# Nanobody design review: transcription modulator YdgT

The target is the transcription modulator YdgT from Gammaproteobacteria.

Target sequence: MDQLYMTVQDYLLKFRKISSLESLEKLFDHLNYTLTDDMDIVNMYRAADHRRAELVSGGRLFDVGQVPQSVWRYVQ

Starting nanobody, numbered sequentially along its chain: EVQLLESGGGEVQPGGSLRLSCAASGFTFSRYIMSWYRQAPGKQREWVSVILNPRVKIYAESVKGRFTISRDNAKNTLYLQMSSLRAEDTAVYYCAKDIGDFPDGLAYWGQGTLVTVKP

A model of the two together, with the target as the first chain:
Amino acid sequence: MDQLYMTVQDYLLKFRKISSLESLEKLFDHLNYTLTDDMDIVNMYRAADHRRAELVSGGRLFDVGQVPQSVWRYVQ
Amino acid sequence: EVQLLESGGGEVQPGGSLRLSCAASGFTFSRYIMSWYRQAPGKQREWVSVILNPRVKIYAESVKGRFTISRDNAKNTLYLQMSSLRAEDTAVYYCAKDIGDFPDGLAYWGQGTLVTVKP
Repeated sequence: MDQLYMTVQDYLLKFRKISSLESLEKLFDHLNYTLTDDMDIVNMYRAADHRRAELVSGGRLFDVGQVPQSVWRYVQ
Repeated sequence: EVQLLESGGGEVQPGGSLRLSCAASGFTFSRYIMSWYRQAPGKQREWVSVILNPRVKIYAESVKGRFTISRDNAKNTLYLQMSSLRAEDTAVYYCAKDIGDFPDGLAYWGQGTLVTVKP
């Protein structure tokens, strides 16, 4: 069976085209409304949190799974 | 500040039911993963269930078919409907806002509500 959902990395690349939290949240809200596959939704939520962490760190990029614990405190 | 306040715990007979609630404030509730965890005396805190939006609900194997997680985004409230309760479900139940690589990321916790299933 072909893969029918996108990975965390795939969603992160979509969110990385955005440079503000306001625009990120608009895309998140749209995807949250439109996605139907459970794995797509899980991966999108994880990627959105990752990108929120990057944006609150002044746009610093982190690999998936490598966001420092100290950065997560600033995601609200 | 993120604030989470659990309620609805109590004593119940085996096979009984309880509904837990969690009032949330200090963040945009609808955008975040919400979870229930529990901690029995002398045990490590364990994950029970997670909800990402009203449709995506995932459960620990030990509670599948007996517990139902839900959320009301208009009221900023998370729920756990527990049924067919067993002695091993006795624990303090915690509402959590999970961030990052659930369940390994950061979580904000409430104070907990005690559920006791009598012998």

All structures here are computed, and every binding outcome is a prediction drawn from them, not a measurement.

## 1. p.Tyr32Asn and p.Asn53Thr

With p.Tyr32Asn in CDR1 and p.Asn53Thr in CDR2, the design ranks worse than the starting nanobody, which remains the parent sequence. In the parent, binder Tyr32 rests against target Gln76 and hydrogen bonds to its backbone, while binder Asn53 hydrogen bonds to target Asn32. Shorter side chains may not reach these partners, but the variant cannot be placed reliably enough to tell.

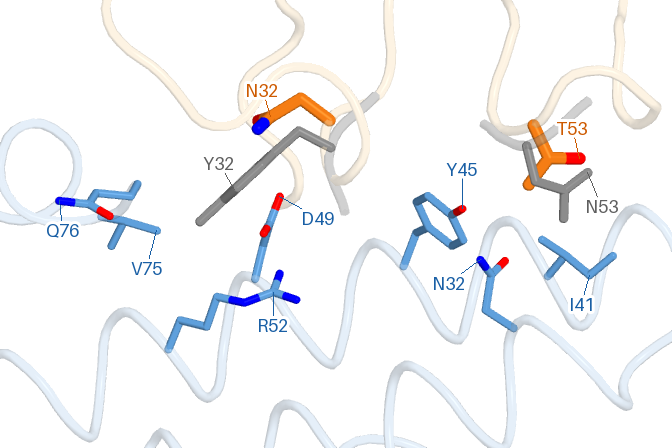
Mutations p.Tyr32Asn and p.Asn53Thr near target Asn32, Tyr45 and Gln76, with old side chains gray, new ones orange and target residues blue. Throughout, dashed lines are the polar contacts of just the one model drawn; some don't hold up in repeat predictions, and the text doesn't count them.

## 2. p.Arg55Glu and p.Lys97Asn

Combining p.Arg55Glu in CDR2 with p.Lys97Asn in CDR3 makes the modelled interaction far weaker, and neither is kept. Binder Arg55 originally hydrogen bonds to the backbone of target Leu35, whereas Lys97 only grazes target Gln76. Glutamate cannot donate a hydrogen bond, and both mutations make the binder more negative. Either effect could matter, though the new binding geometry is uncertain.

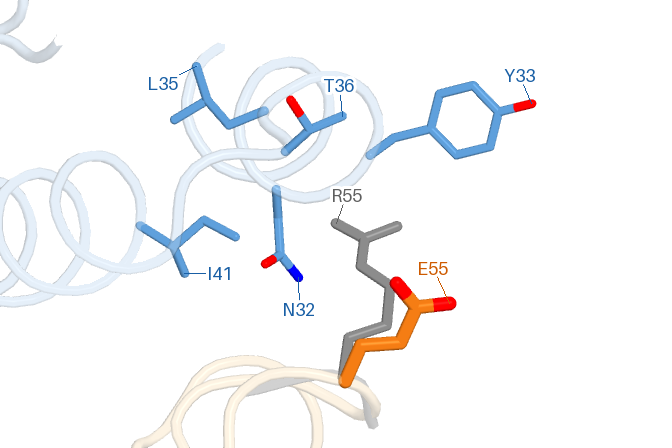
Mutation p.Arg55Glu, overlaid on the parent's pose near target Leu35 and Thr36.

## 3. p.Tyr32Arg and p.Phe102Lys

The design carrying p.Tyr32Arg in CDR1 and p.Phe102Lys in CDR3 outperforms the parent sequence in silico. Binder Arg32 keeps the hydrogen bond to the target's Gln76 backbone and adds a salt bridge to Asp49, despite lying near the target's positive Arg52. Lys102 brushes target Arg46 and Gly65, where phenylalanine has no consistent partner. Elsewhere, binder Asp98 pairs with target Arg46, and Leu106 leaves target Trp72. The new charge pairs plausibly outweigh the costs, and both mutations carry forward.

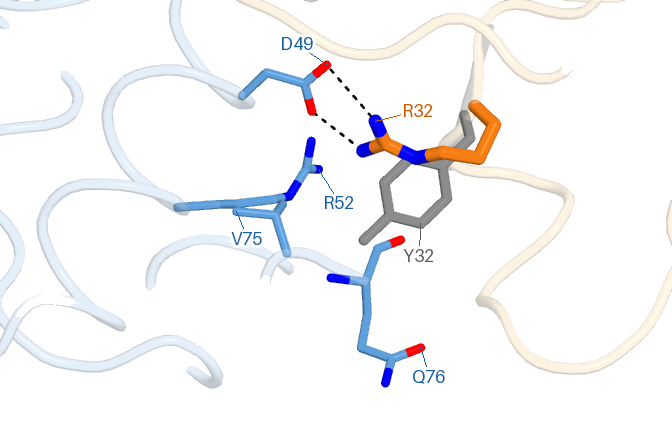
Mutation p.Tyr32Arg among target Asp49, Arg52 and Gln76.

## 4. p.Arg31Met and p.Arg32Asp

Two CDR1 mutations, p.Arg31Met and p.Arg32Asp, give what is expected to be a far weaker binder, so the parent sequence stands. Its arginines at 31 and 32 form salt bridges with target Glu25 and Asp49, respectively. No dependable structure emerges for the variant, but turning this pair from positive to negative probably suits those acidic partners poorly.

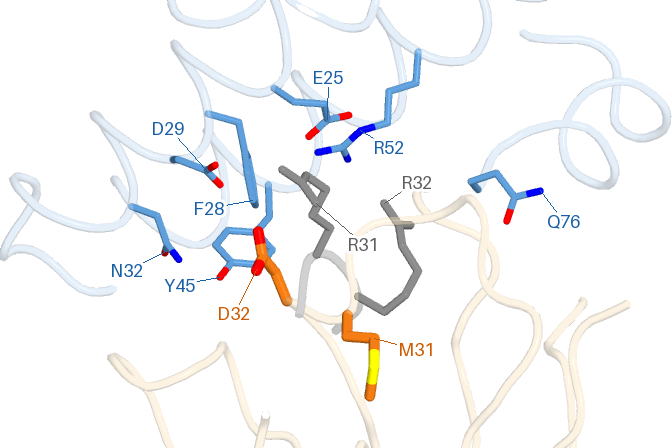
Mutations p.Arg31Met and p.Arg32Asp, overlaid on the parent's pose near target Glu25, Phe28 and Arg52.

## 5. p.Ile33Val and p.Val56Gln

This design pairs p.Ile33Val in CDR1 with p.Val56Gln in CDR2 and ranks far worse. In the parent sequence, which is retained, Ile33 lies against target Tyr45 and Val56 against target Asp38 and Ile41. Trimming one hydrophobic side chain and making the other longer and polar may spoil the fit along this helical surface, although the variant's own contacts are unresolved.

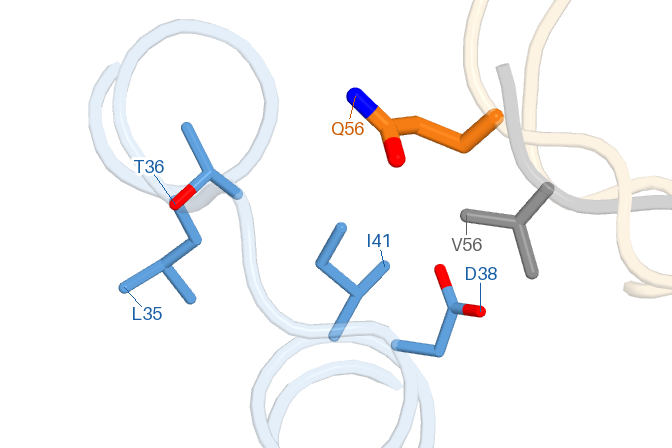
Mutation p.Val56Gln beside target Asp38 and Ile41.

## 6. p.Asp98Glu and p.Lys102Trp

With p.Asp98Glu and p.Lys102Trp, both in CDR3, the modelled interaction gets much stronger, and this design becomes the parent sequence. Binder position 98 gives up its salt bridge to target Arg46 and only skims Asp49, while the backbone of Trp102 now hydrogen bonds to that arginine. Binder Leu106 settles against target Trp72 and Arg73, and Asp101 releases target His50. The gain may reflect a reseated loop, but cannot be assigned to either mutation alone.

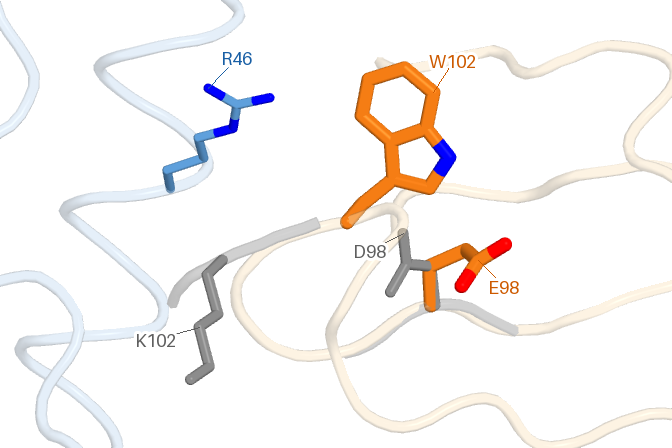
Mutations p.Lys102Trp and p.Asp98Glu near target Arg46, with the earlier binder overlaid on the new pose.

## 7. p.Trp102Tyr and p.Tyr108Thr

After the CDR3 mutations p.Trp102Tyr and p.Tyr108Thr, the design underperforms in silico and is set aside. Binder Tyr102 leans on target Arg46 without the earlier backbone hydrogen bond, and Thr108 loses a marginal contact with target Arg73. Other CDR3 residues gain hydrogen bonds to target His50 and Gln69, so the contacts do not clearly explain the decline.

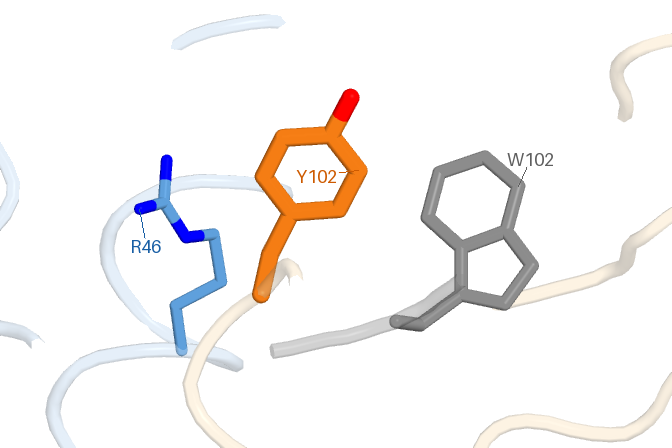
Mutation p.Trp102Tyr beside target Arg46, with the earlier binder overlaid on the new pose.

## 8. p.Arg32Ser and p.Leu52Val

Shortening two side chains through p.Arg32Ser in CDR1 and p.Leu52Val in CDR2 weakens the modelled interaction. Binder Ser32 loses arginine's links to target Asp49 and Gln76 and scarcely reaches Tyr45. Binder Val52 still covers target Ile41, Val42 and Tyr45, but lacks the backbone hydrogen bond to Tyr45. CDR3 also sheds packing against target Trp72, Arg73 and Val75. Reduced reach is a plausible cause, and the parent sequence stays.

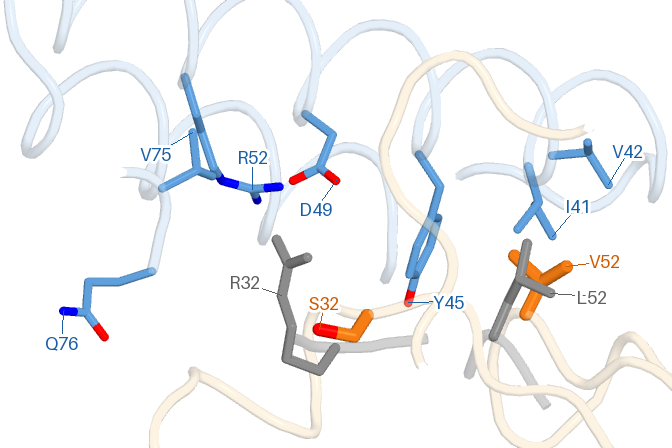
Mutations p.Leu52Val and p.Arg32Ser with target Val42, Tyr45, Asp49 and Gln76.

## 9. p.Arg31Gln and p.Trp102Met

The design with p.Arg31Gln in CDR1 and p.Trp102Met in CDR3 is expected to be a weaker binder and is not kept. Binder Arg31 forms salt bridges with target Glu25 and Asp29 and lies against Phe28, whereas glutamine offers just a hydrogen bond to Glu25. Binder Met102 meets target Gly65 and loses the backbone bond to Arg46. That bond also disappears with tyrosine at 102, suggesting that tryptophan helps position the loop, though neither comparison isolates it.

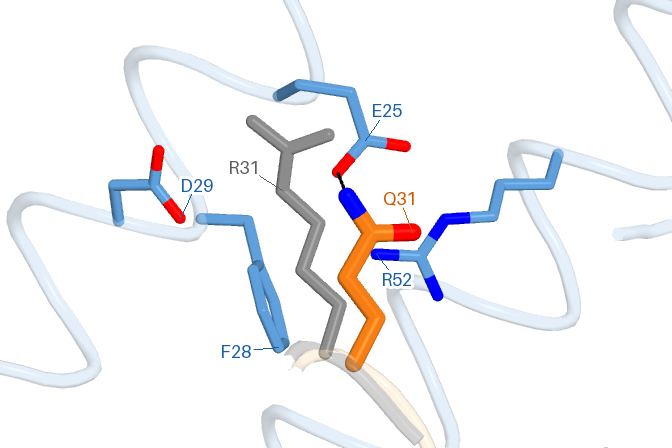
Mutation p.Arg31Gln facing target Glu25, Phe28 and Asp29.

## 10. p.Asn53Leu and p.Leu106Ile

Together, p.Asn53Leu in CDR2 and p.Leu106Ile in CDR3 rank far worse than the parent sequence, and both are dropped. Binder position 53 trades its hydrogen bond to target Asn32 for nonpolar contact with Ile41. Binder Ile106 stays on target Trp72 but shifts from Arg73 to Gln69. The new packing may be a poor substitute for the polar bond, or isoleucine's branching near the backbone may strain CDR3.

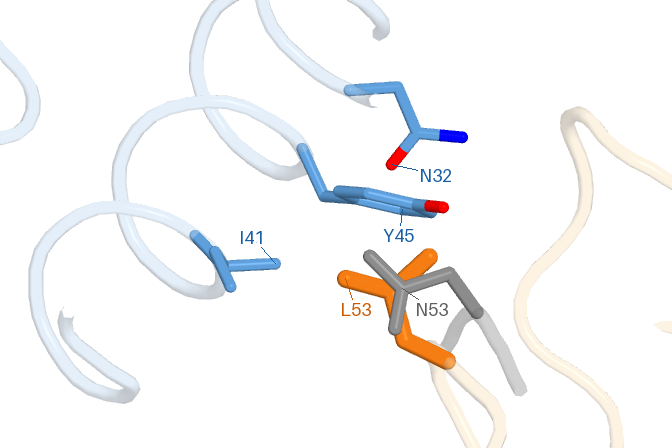
Mutation p.Asn53Leu near target Asn32, Ile41 and Tyr45.

## 11. p.Gly26Asn and p.Gly100Leu

Replacing two glycines, through p.Gly26Asn in CDR1 and p.Gly100Leu in CDR3, leaves the modelled interaction much weaker. Binder position 26 remains at the fringe, by target Gln76. Leu100 presses on target Arg46, and its backbone hydrogen bond moves there from Asp49. Other binder residues lose packing against target Asp38, Trp72 and Val75, suggesting that bulk at 100 displaces the binder. The parent sequence keeps both glycines.

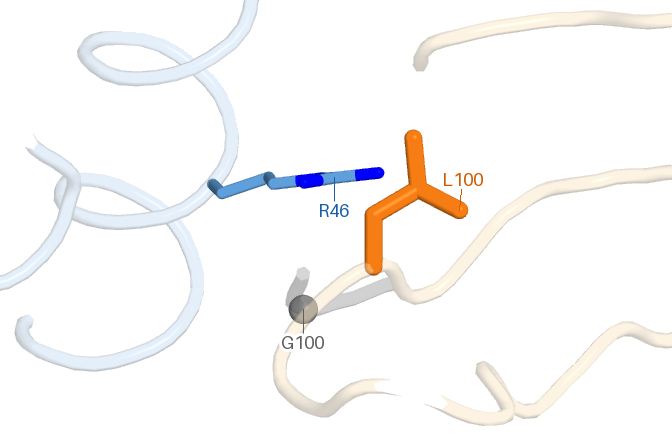
Mutation p.Gly100Leu beside target Arg46, with the earlier binder overlaid on the new pose.

## 12. p.Arg32Tyr and p.Asn53Leu

Here p.Arg32Tyr restores the original CDR1 residue alongside p.Asn53Leu in CDR2, and the design underperforms heavily in silico. The mutations remove the binder charge that pairs with target Asp49 and the amide that bonds to target Asn32. What replaces those contacts is unknown, as the modelled complex is unreliable. Both designs containing Leu53 fall sharply, which casts suspicion on it without isolating it. Neither mutation carries forward.

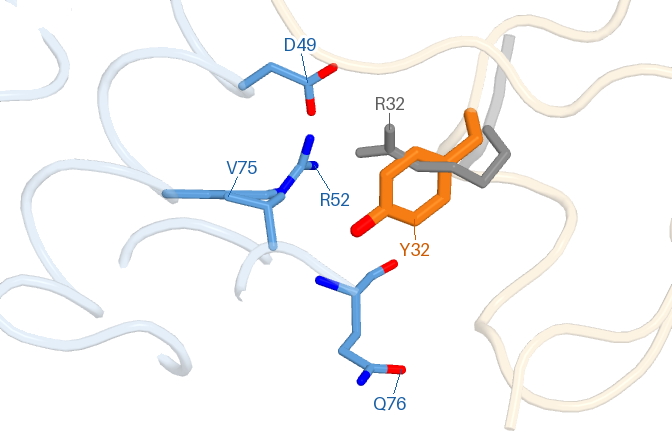
Mutation p.Arg32Tyr among target Asp49, Arg52 and Gln76.

## 13. p.Arg31Tyr and p.Gly100Thr

Introducing p.Arg31Tyr in CDR1 and p.Gly100Thr in CDR3 yields a design that ranks far worse, leaving the parent sequence in place. Binder Tyr31 lies against target Phe28 and Tyr45 but forms no salt bridges, and binder Arg32 switches from target Asp49 to Glu25. Thr100 has no stable partner, and CDR3 loses packing at target Trp72 and Val75. The same loss accompanies Leu100, so the loop may need glycine's small size or flexibility.

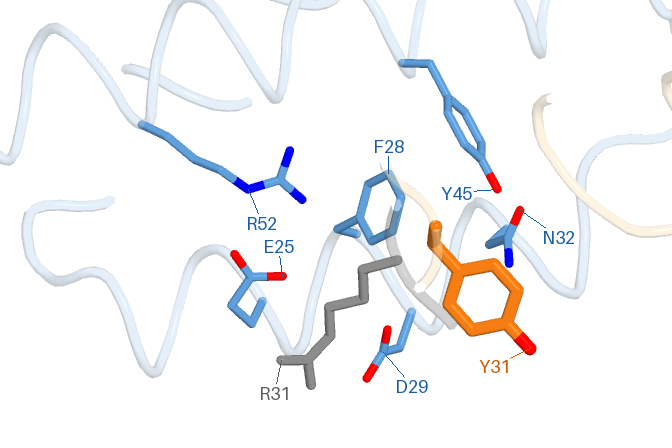
Mutation p.Arg31Tyr near target Glu25, Phe28 and Tyr45.

## 14. p.Arg31Gly and p.Leu52Phe

With p.Arg31Gly in CDR1 and p.Leu52Phe in CDR2, the design is expected to be a stronger binder and becomes the parent sequence. Gly31 gives up arginine's salt bridges and makes only glancing contacts. Binder Arg32 takes over target Glu25, leaving Asp49 and lying along Arg52. Binder Phe52 covers target Val42 and Tyr45, without leucine's Ile41 contact or backbone hydrogen bond.

In CDR3, Trp102 gains packing against target Arg46, while Gly100 and Ile99 let go of target Asp49 and Val75. Given these losses, the contacts only partly explain the gain. Glycine may let CDR1 settle differently, and an aromatic ring may suit the surface around target Tyr45.

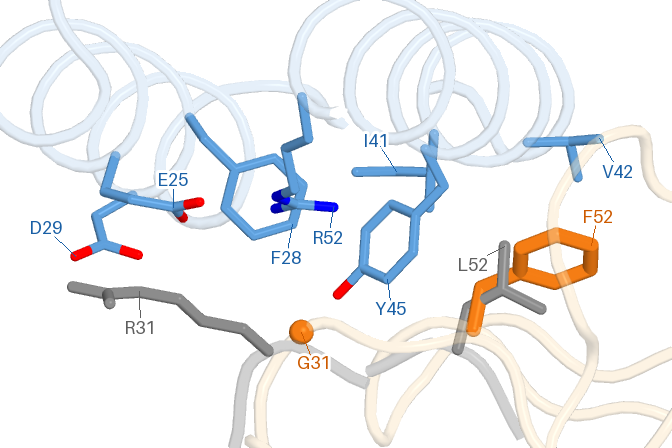
Mutations p.Arg31Gly and p.Leu52Phe with target Glu25, Phe28, Val42 and Tyr45.

## 15. p.Thr28Asn and p.Arg55Ile

The pairing of p.Thr28Asn in CDR1 and p.Arg55Ile in CDR2 underperforms the parent sequence in silico and is discarded. Binder position 28 stays peripheral, moving from target Gln76 toward Glu25. Ile55 cannot reproduce arginine's hydrogen bond to the target's Leu35 backbone and finds no lasting contact, although binder Asn53 gains packing against target Ile41. As with glutamate at 55, losing a long hydrogen bond donor may be the cost.

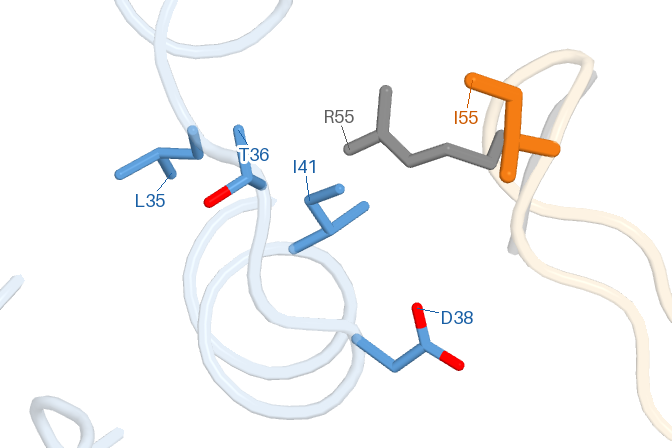
Mutation p.Arg55Ile near target Leu35, Thr36 and Ile41.

## 16. p.Phe52Ile and p.Ile58Phe

The CDR2 mutations p.Phe52Ile and p.Ile58Phe make the modelled interaction weaker, so the parent sequence is unchanged. Binder Ile52 meets target Val42 and Tyr45 just as phenylalanine does, and Phe58 turns a faint contact with Val42 into closer packing. Binder Gly100 also regains its backbone bond to target Asp49. These contacts do not account for the decline, though a flat ring at 52 may fit better than a branched chain.

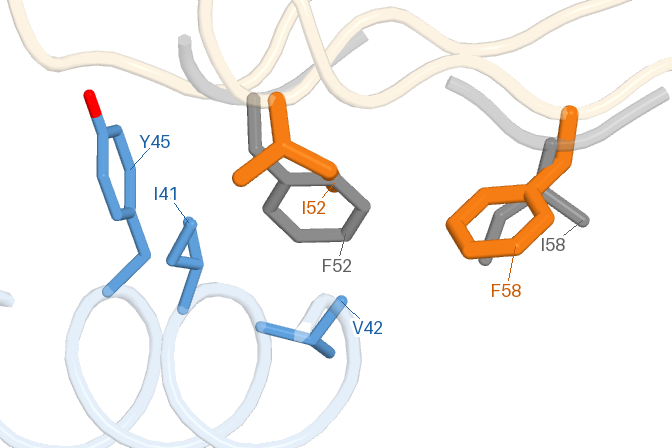
Mutations p.Phe52Ile and p.Ile58Phe beside target Ile41, Val42 and Tyr45.

## What the predictions favor

Design 14 is the best overall and ranks far better than the starting nanobody. It carries p.Arg31Gly, p.Tyr32Arg, p.Leu52Phe, p.Asp98Glu and p.Phe102Trp, and its interface is predicted with confidence.

Final sequence: EVQLLESGGGEVQPGGSLRLSCAASGFTFSGRIMSWYRQAPGKQREWVSVIFNPRVKIYAESVKGRFTISRDNAKNTLYLQMSSLRAEDTAVYYCAKEIGDWPDGLAYWGQGTLVTVKP

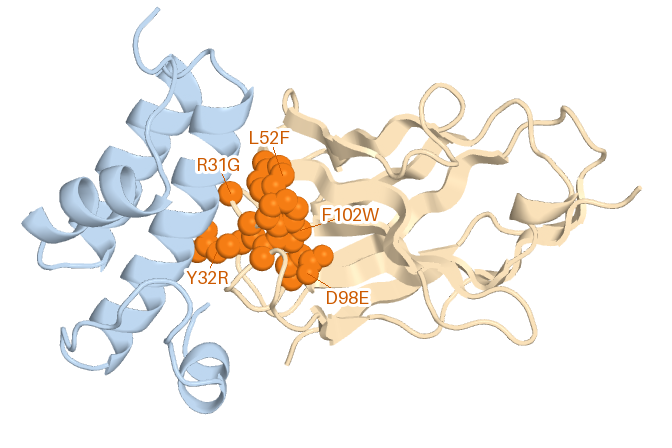
The final complex, with the target pale blue, the binder pale orange and side chains that differ from the start as orange spheres.

Because every design changes two residues, preferences at single positions are inferences. In CDR1, the predictions favor arginine at 32, able to reach both an acidic target residue and the Gln76 backbone. Beside it, position 31 can be glycine, at least together with Phe52. The target's helical patch of Ile41, Val42 and Tyr45 is best served by hydrophobic Ile33, aromatic Phe52 and compact Val56. Nearby, polar Asn53 and long Arg55 supply hydrogen bonds to target Asn32 and the Leu35 backbone.

In CDR3, the favored arrangement places Trp102 against target Arg46, Ile99 and Asp101 against target Trp72, and Leu106 against target Gln69, with glycine kept at 100. The predictions argue against short or acidic residues at binder position 32, valine or isoleucine at 52, leucine at 53, loss of the donor at 55, added bulk at 100 and smaller replacements for Trp102.